The target is a HicB family antitoxin from a bacterial type II toxin-antitoxin system, in the Terrabacteria group. The site is one face of a helix, plus a neighbouring strand and loops.

Target sequence: MKDYHINVFWSDEDRCYIADIPDLKHCSARGETAESAVREVTVAKNLWIEAAREVGKPVPRPRYKPLIYQLGR

The binder is a nanobody, numbered sequentially along its chain rather than by an antibody scheme.

Starting sequence: QVQLQESGGGLVQAGGSLRLSCTVSGRISEYPLLGWFRQAAGKGREFVAAMVWSYGMTYHTDSVKGRFTISKDSAKNTMYLQMNSLKPEDTAVYYCAHTVIRKDRSPEEKFTNWGQGTQVTVSS

Computed backbone of the complex, before any changes:
């Protein structure tokens, strides 16, 4: 496993972009652009992992694979 | 320069609930990880729960998972610990604390700033 998958989408409800990391529970961030959402979720990812280690909680491995990768067989 | 003040402790019967508050003064953005710890008489400090302030990610020790909930109110610069279904084993002094995850700190400096503590006593 190399790195975590990031989903990015526009949220009509929040009126902003959301970036989300499926393998890390509740690891998400907002941005005014898709690029800034990815930058913010990358910060959240590093903090998620470092905080989990600090408090002795396991860090899930990257396992999520997007559907297009799975369909390409 | 971040200061921490706990409140909300007290005496409660088993099965009861309490909400602890930790009011943070100063520049909280420099201290992204805040936590709750507890110390029972004659024991060391034990991790209870923590949150990454800016992103809201939370962590709980297994013995309180499902019973305790950590949360925040950003407008009040306050972190909360909602404690439900309290047991006599939860009796302790509860502390809030913070740390900064920095490359230039040794592992022993994880949580370096602590509040004064608030007593929680759960009677049977």
């Amino acid at each position: 496993m190399k790195d975590y998958h990031i989903n990015v989408f526009w949220s009509d409800e929040d009126r902003c972009y959301i970036a989300d990391i499926p393998d890390l529970k509740h690891c998400s961030a907002r941005g005014e652009t898709a690029e800034s959402a990815v930058r913010e979720v990358t910060v959240a990812k590093n903090l998620w992992i470092e905080a989990a280690r600090e408090v002795g909680k396991p860090v899930p491995r990257p396992r999520y694979k997007p559907l297009i990768y799975q369909l390409g067989r | 320069q971040v200061q921490l003040q706990e409140s909300g402790g007290g005496l409660v019967q088993a099965g009861g609930s309490l909400r602890l508050s930790c009011t943070v003064s100063g520049r909280i953005s420099e201290y992204p990880l805040l936590g709750w710890f507890r110390q029972a008489a004659g024991k060391g400090r034990e991790f209870v729960a923590a949150m990454v302030w800016s992103y809201g990610m939370t962590y709980h020790t297994d013995s309180v998972k499902g019973r305790f909930t950590i949360s925040k109110d950003s407008a009040k610069n306050t972190m909360y610990l909602q404690m439900n279904s309290l047991k006599p084993e939860d009796t302790a002094v509860y502390y809030c604390a913070h740390t900064v995850i920095r490359k230039d700190r040794s592992p022993e400096e994880k949580f370096t700033n602590w509040g004064q503590g608030t007593q929680v006593t759960v009677s049977s």

The target's helix runs through Glu40 to Val55, offering small alanines, larger hydrophobic side chains and several glutamates. Each step alters the incumbent, the best binder so far, and changed residues are always the binder's. Every structure here, like every gain, loss or tie, is a computational estimate rather than a measurement.

## Step 1: Positions 55 and 99

Q: Tyr55 in CDR2 hydrogen-bonds to target Glu40 and packs against Val43, Ala44 and Leu47. Thr99 in CDR3 grazes target Glu54. Does changing tyrosine 55 to proline and threonine 99 to leucine improve predicted binding?

A: No, predicted binding is worse, with no reliable bound arrangement. Proline lacks tyrosine's reach and hydroxyl, a plausible cost, though the two changes can't be separated.

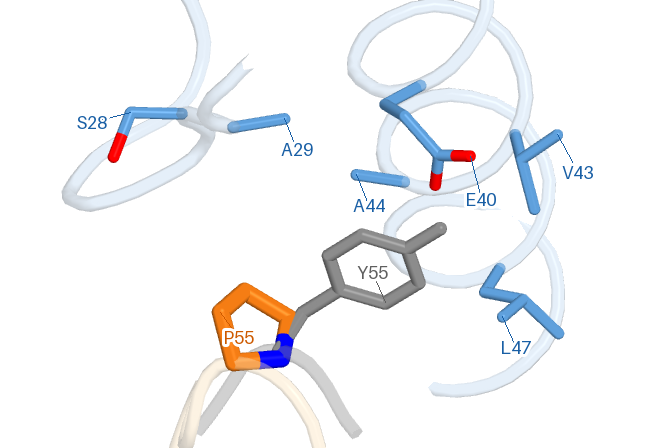
Tyrosine 55 to proline, overlaid on the earlier pose near target Glu40 and Leu47, with the old side chain gray, the new orange and the target blue. Each close-up shows one of several predicted models, with close polar atoms joined by dashes; the discussion ignores those that don't recur across predictions.

## Step 2: Positions 32, 33 and 101

Q: In CDR1, Pro32 has no steady contact, while Leu33 meets target Ala51 and Glu54. CDR3's Ile101 rests on target Leu47, Glu50 and Ala51. Do proline 32 to alanine, leucine 33 to asparagine and isoleucine 101 to methionine give better predicted affinity than the incumbent's?

A: No, poorer predicted affinity, and the placement becomes uncertain. Polar asparagine may suit Ala51's methyl group badly, but any of the three could be responsible.

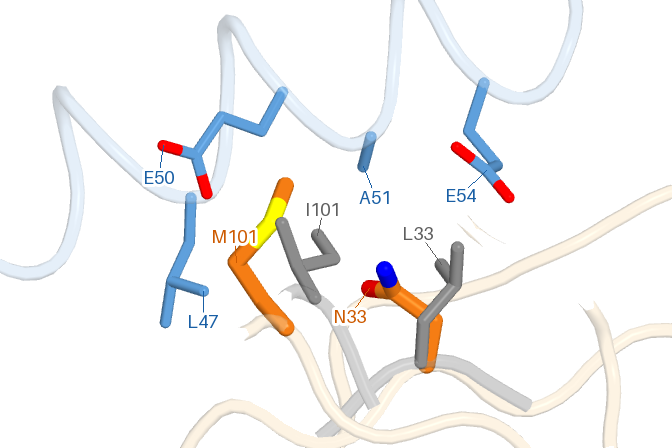
Leucine 33 to asparagine and isoleucine 101 to methionine, overlaid near target Leu47, Ala51 and Glu54.

## Step 3: Positions 55 and 59

Q: Tyr55 sits by target Glu40. Tyr59, also in CDR2, hydrogen-bonds to target Trp48's backbone and covers Ala51, Ala52, Val55 and Lys57. Should tyrosine 55 to tryptophan with tyrosine 59 to leucine make the binder stick better?

A: No, it is expected to bind worse, and no convincing complex emerges. Replacing both tyrosines probably disturbs the fit at both ends of the helix.

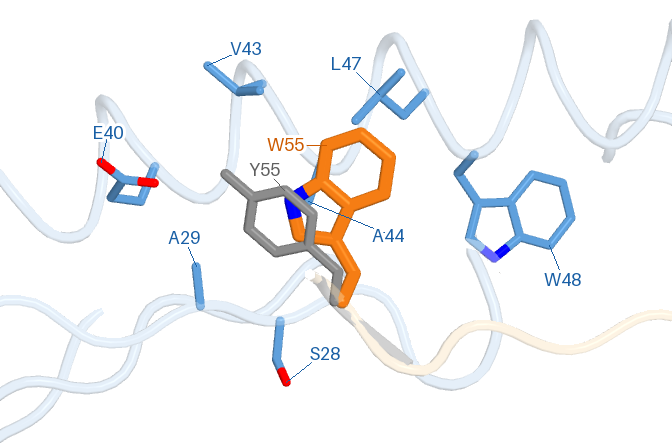
Tyrosine 55 to tryptophan, overlaid near target Glu40, Ala44 and Leu47.

## Step 4: Position 57

Q: CDR2's Met57 nestles among target Cys27, Ala44, Leu47 and Trp48. Does methionine 57 to tryptophan improve modelled binding?

A: No, modelled binding worsens, with no dependable pose. The rigid double ring is probably too bulky for this hollow.

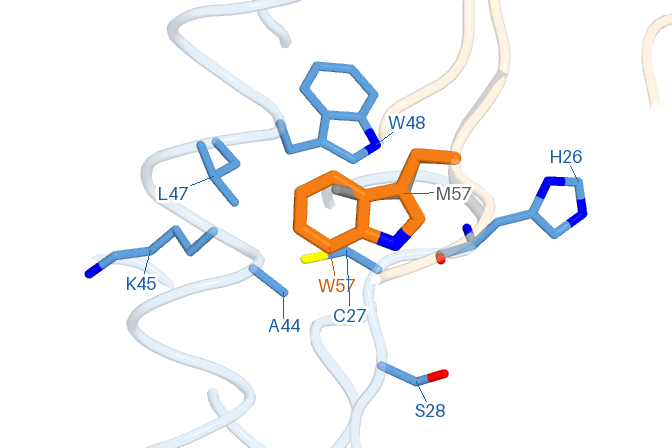
Methionine 57 to tryptophan, overlaid near target Cys27, Ala44 and Trp48.

## Step 5: Position 55

Q: Tyr55 touches both acidic Glu40 and a hydrophobic patch on the target. Does tyrosine 55 to lysine raise predicted affinity?

A: No, predicted affinity falls and the binder has no clear placement. Lysine could in principle pair with Glu40, but that apparently can't replace a ring lying on Val43, Ala44 and Leu47.

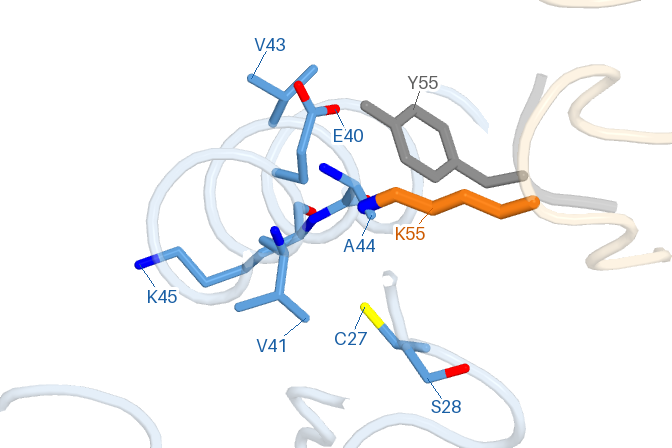
Tyrosine 55 to lysine, overlaid near target Glu40, Val43 and Ala44.

## Step 6: Positions 55, 59 and 110

Q: The two tyrosines hydrogen-bond to target Glu40 and Trp48, and CDR3's Lys110 brushes target Glu54. Would tyrosine 55 to leucine, tyrosine 59 to leucine and lysine 110 to arginine tighten the modelled grip?

A: No, computed binding is worse and the pose is unresolved. Leucines stay hydrophobic, so the missing rings or hydroxyls may matter, although arginine's part is unknown.

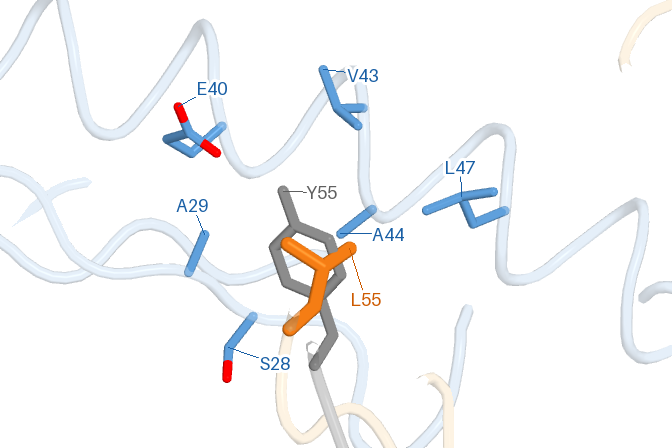
Tyrosine 55 to leucine, near target Glu40, Val43 and Leu47.

## Step 7: Positions 55, 59 and 101

Q: Tyr55, Tyr59 and Ile101 together cover much of the target helix. Do tyrosine 55 to leucine, tyrosine 59 to proline and isoleucine 101 to leucine improve predicted binding?

A: No, they worsen it, leaving no trustworthy pose. Both rings are gone again, and proline may also distort the binder's strand.

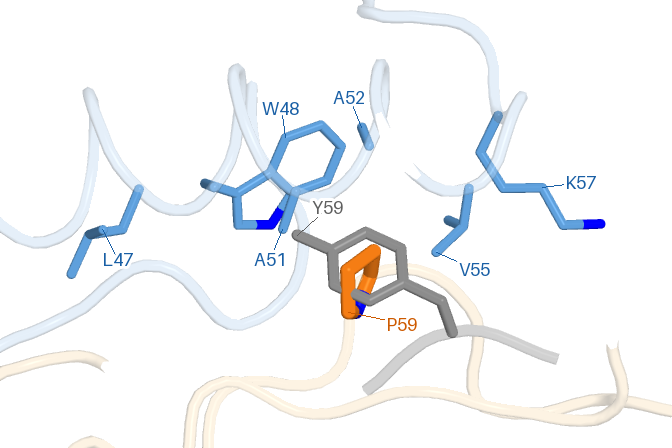
Tyrosine 59 to proline, overlaid near target Trp48, Ala52 and Val55.

## Step 8: Position 59

Q: Tyr59's hydroxyl bonds to target Trp48's backbone while its ring packs beside Ala51 and Ala52. Does tyrosine 59 to phenylalanine give better predicted affinity?

A: Yes, better predicted affinity, and this becomes the incumbent. Phe59 loses the hydrogen bond but packs against target Trp48, Ala51, Ala52, Val55 and Lys57. In such nonpolar surroundings, burying the hydroxyl may have cost more than its bond returned.

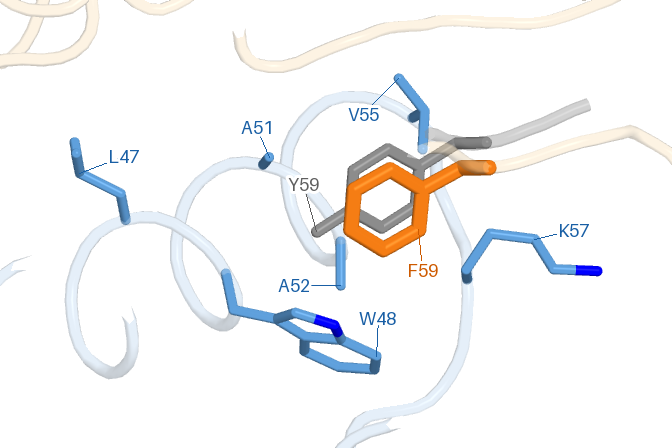
Tyrosine 59 to phenylalanine, near target Trp48, Ala51 and Ala52.

## Step 9: Positions 59 and 110

Q: Phe59 lies against target Trp48 and its neighbours, while Lys110 skims target Glu54. Should phenylalanine 59 to isoleucine with lysine 110 to histidine make the binder stick better?

A: No, predicted binding is far worse, without a credible pose. Branched isoleucine probably can't reproduce the flat ring's fit, though histidine may contribute.

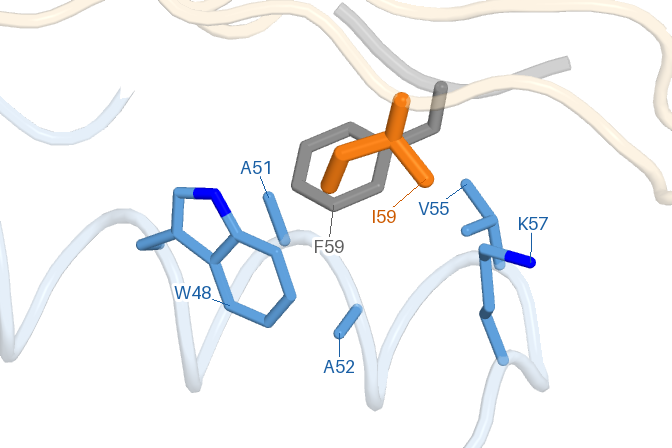
Phenylalanine 59 to isoleucine, near target Trp48, Ala52 and Val55.

## Step 10: Position 50

Q: CDR2's Ala50 only just reaches target Val55. Does alanine 50 to threonine improve computed binding?

A: No, computed binding is worse. Thr50 does pack on target Val55, but binder Ile101 loses touch with target Ala51. The extra bulk may nudge the helix out of place.

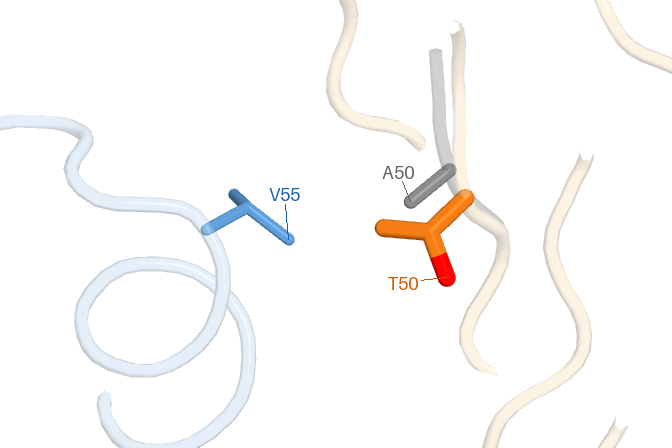
Alanine 50 to threonine, beside target Val55.

## Step 11: Position 59

Q: Phe59 occupies a mostly nonpolar patch bordered by target Lys57. Does phenylalanine 59 to glutamate give higher predicted affinity?

A: No, far poorer predicted affinity, with no settled complex. Losing the ring and burying a charge probably outweigh any attraction to the lysine.

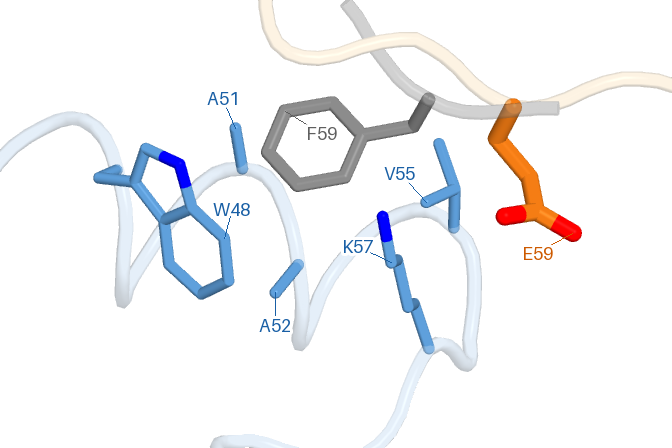
Phenylalanine 59 to glutamate, near target Trp48, Val55 and Lys57.

## Step 12: Positions 31, 57 and 101

Q: CDR1's Tyr31, along with Met57 and Ile101, touches target Leu47. Would tyrosine 31 to arginine, methionine 57 to isoleucine and isoleucine 101 to leucine strengthen the modelled hold?

A: No, predicted binding stays roughly where it was, so the incumbent remains. Arg31 and Leu101 keep their predecessors' contacts, while Ile57 retains only target Ala44 and Trp48. The changes may each be tolerated, or may offset one another.

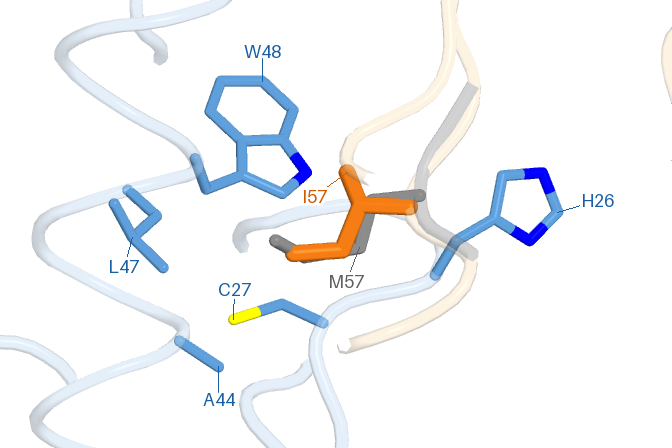
Methionine 57 to isoleucine, near target Cys27, Ala44 and Trp48.

## Step 13: Positions 33, 59 and 110

Q: Leu33 and Phe59 share target Ala51, and Lys110 hovers by target Glu54. Do leucine 33 to lysine, phenylalanine 59 to tryptophan and lysine 110 to arginine improve predicted binding?

A: No, it becomes far worse, and no firm placement is found. A charge beside Ala51 and an oversized ring are both plausible causes.

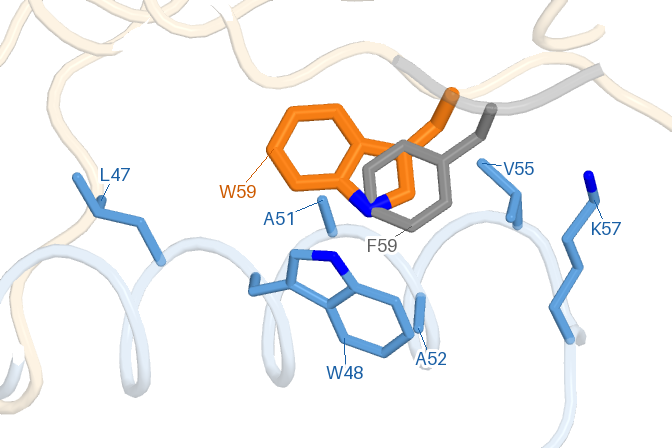
Phenylalanine 59 to tryptophan, near target Trp48, Ala51 and Val55.

## Step 14: Positions 101 and 102

Q: Ile101 packs on target Leu47, Glu50 and Ala51, and neighbouring Arg102 grazes target Glu50. Do isoleucine 101 to histidine and arginine 102 to tyrosine beat the incumbent's predicted affinity?

A: No, predicted affinity is poorer. Tyr102 reaches target Leu47, but His101 makes no lasting contact. The new ring seemingly fails to compensate for the lost aliphatic packing.

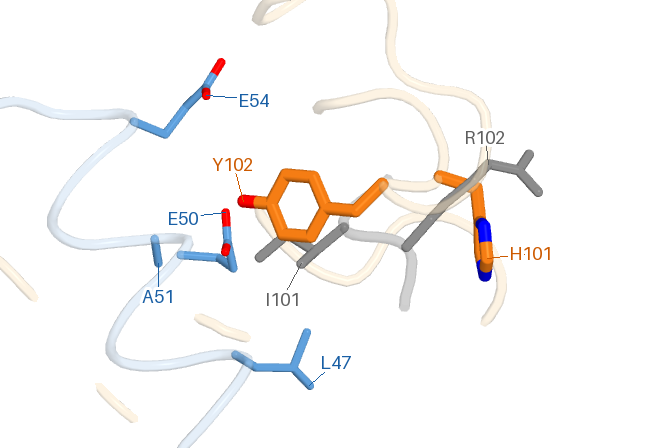
Isoleucine 101 to histidine and arginine 102 to tyrosine, with the old binder overlaid on the new pose near target Leu47 and Glu50.

## Step 15: Positions 31, 57 and 109

Q: Tyr31 leans on target Leu47, Met57 fills the hollow by target Cys27, and CDR3's Glu109 skims target Glu54. Should tyrosine 31 to arginine, methionine 57 to phenylalanine and glutamate 109 to glutamine make the binder stick better?

A: No, it is expected to bind worse. Arg31 and Gln109 keep the old contacts, and Phe57 trades target Cys27 for His26. Crowding is possible, but the contacts don't clearly explain the loss.

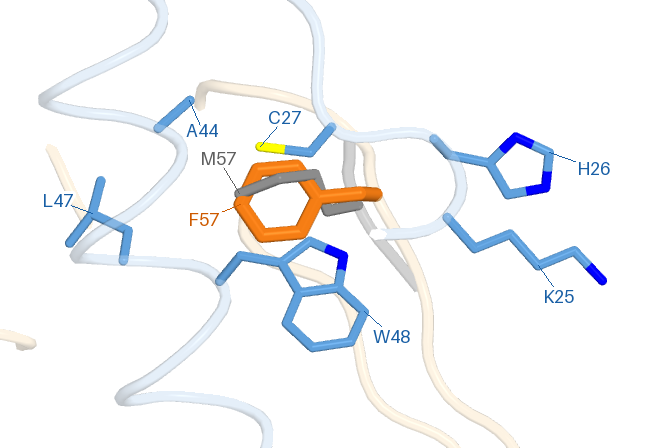
Methionine 57 to phenylalanine, near target His26, Cys27 and Trp48.

## Step 16: Positions 33, 57 and 111

Q: Leu33 meets target Ala51 and Glu54, Met57 lies by target Trp48, and CDR3's Phe111 covers target Val55. Do leucine 33 to isoleucine, methionine 57 to leucine and phenylalanine 111 to arginine improve modelled binding?

A: No, modelled binding is far worse and the pose is unreliable. Arginine against a valine is the most drastic chemical shift, but the subtler swaps may also hurt.

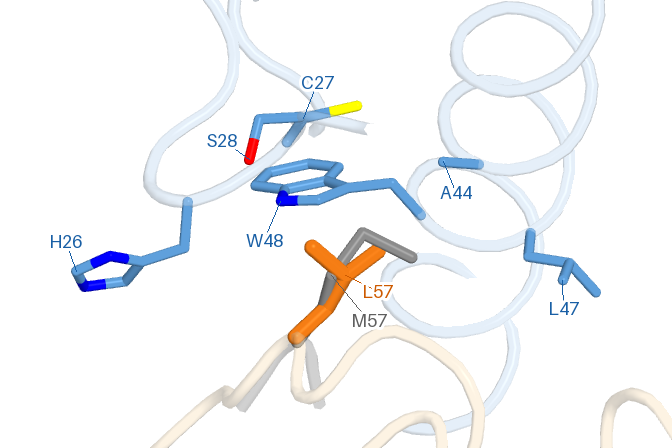
Methionine 57 to leucine, near target Cys27, Ala44 and Trp48.

## Step 17: Positions 57 and 108

Q: Met57 contacts target Cys27, Ala44, Leu47 and Trp48, while CDR3's Glu108 lightly touches target Glu54. Do methionine 57 to isoleucine and glutamate 108 to phenylalanine give better predicted affinity?

A: Yes, better predicted affinity, and both pass into the new incumbent. Ile57 sits on target Ala44 and Trp48, Phe108 spreads over Glu50, Ala51 and Glu54, and binder Phe111 gains Glu54. Removing a negative charge near target glutamates may help, as may the packing, but neither change is tested alone.

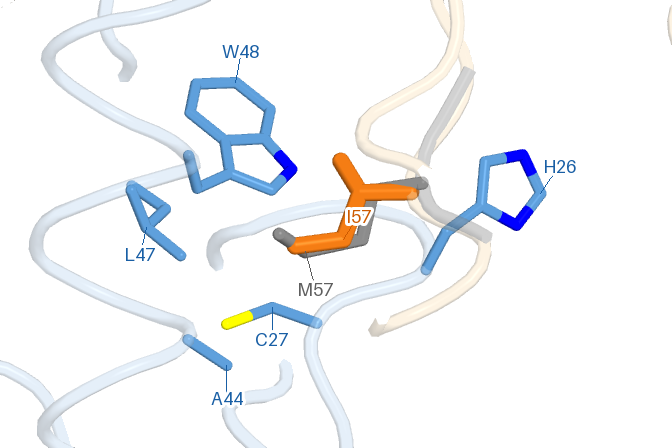
Methionine 57 to isoleucine, near target Ala44, Leu47 and Trp48.

## Step 18: Positions 99, 101 and 108

Q: Thr99 now packs on target Glu54, Ile101 has no steady contact, and Phe108 covers target Glu50, Ala51 and Glu54. Would threonine 99 to isoleucine, isoleucine 101 to leucine and phenylalanine 108 to glycine tighten the modelled grip?

A: Yes, predicted binding improves, and all three are kept. Ile99 holds target Glu54, Leu101 meets Leu47 and Glu50, and Gly108 makes no steady contact. Binder Phe47 gains target Lys57, while Phe59 loses Val55 and Phe111 loses Glu54 and Val55. Dropping the ring may let CDR3 settle closer, though the contacts alone don't account for the gain.

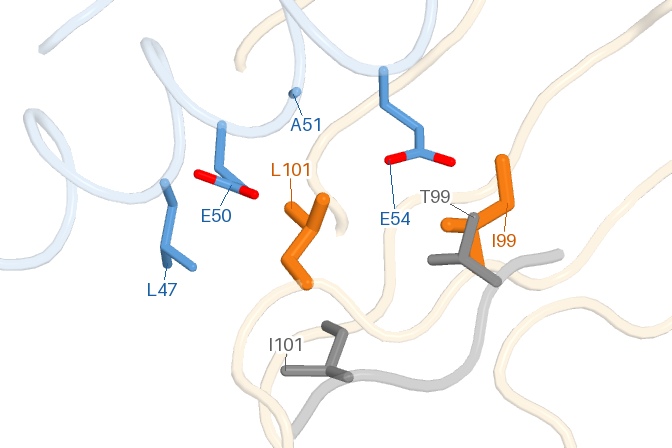
Threonine 99 to isoleucine and isoleucine 101 to leucine, near target Leu47, Glu50 and Glu54.

## What this target wants

The best design comes from step 18 and differs from the start at Ile57, Phe59, Ile99, Leu101 and Gly108. Its predicted binding is far better than the start's, with moderate confidence in the modelled interface.

Final sequence: QVQLQESGGGLVQAGGSLRLSCTVSGRISEYPLLGWFRQAAGKGREFVAAMVWSYGITFHTDSVKGRFTISKDSAKNTMYLQMNSLKPEDTAVYYCAHIVLRKDRSPGEKFTNWGQGTQVTVSS

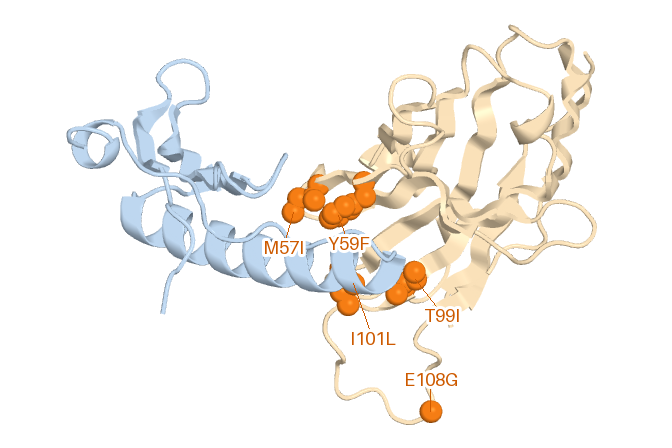
The final complex, with the target pale blue, the binder pale orange and side chains that differ from the start as orange spheres.

The predictions favor a largely hydrophobic surface along the helix, centred on CDR2. Binder position 55 suits tyrosine, which packs around target Val43 and bonds to Glu40. Position 59 prefers phenylalanine against target Trp48, Ala51 and Ala52. Position 57 accommodates methionine or isoleucine, and position 50 does better as alanine than threonine.

Around that core, the favored design keeps binder Tyr31 and Val52 on target Leu47 and Leu33 on target Ala51. Framework His60 and Asp62, never varied, hold target Lys57 through a backbone hydrogen bond and a salt bridge. In CDR3, aliphatic residues at 99 and 101 and an uncharged 108 are favored, though only tested in combinations.

The predictions argue against aromatic bulk at 57, histidine at 101 (seen only in a pair), and trading the ring at 55 or 59 for a charge, even with an opposite charge nearby on the target.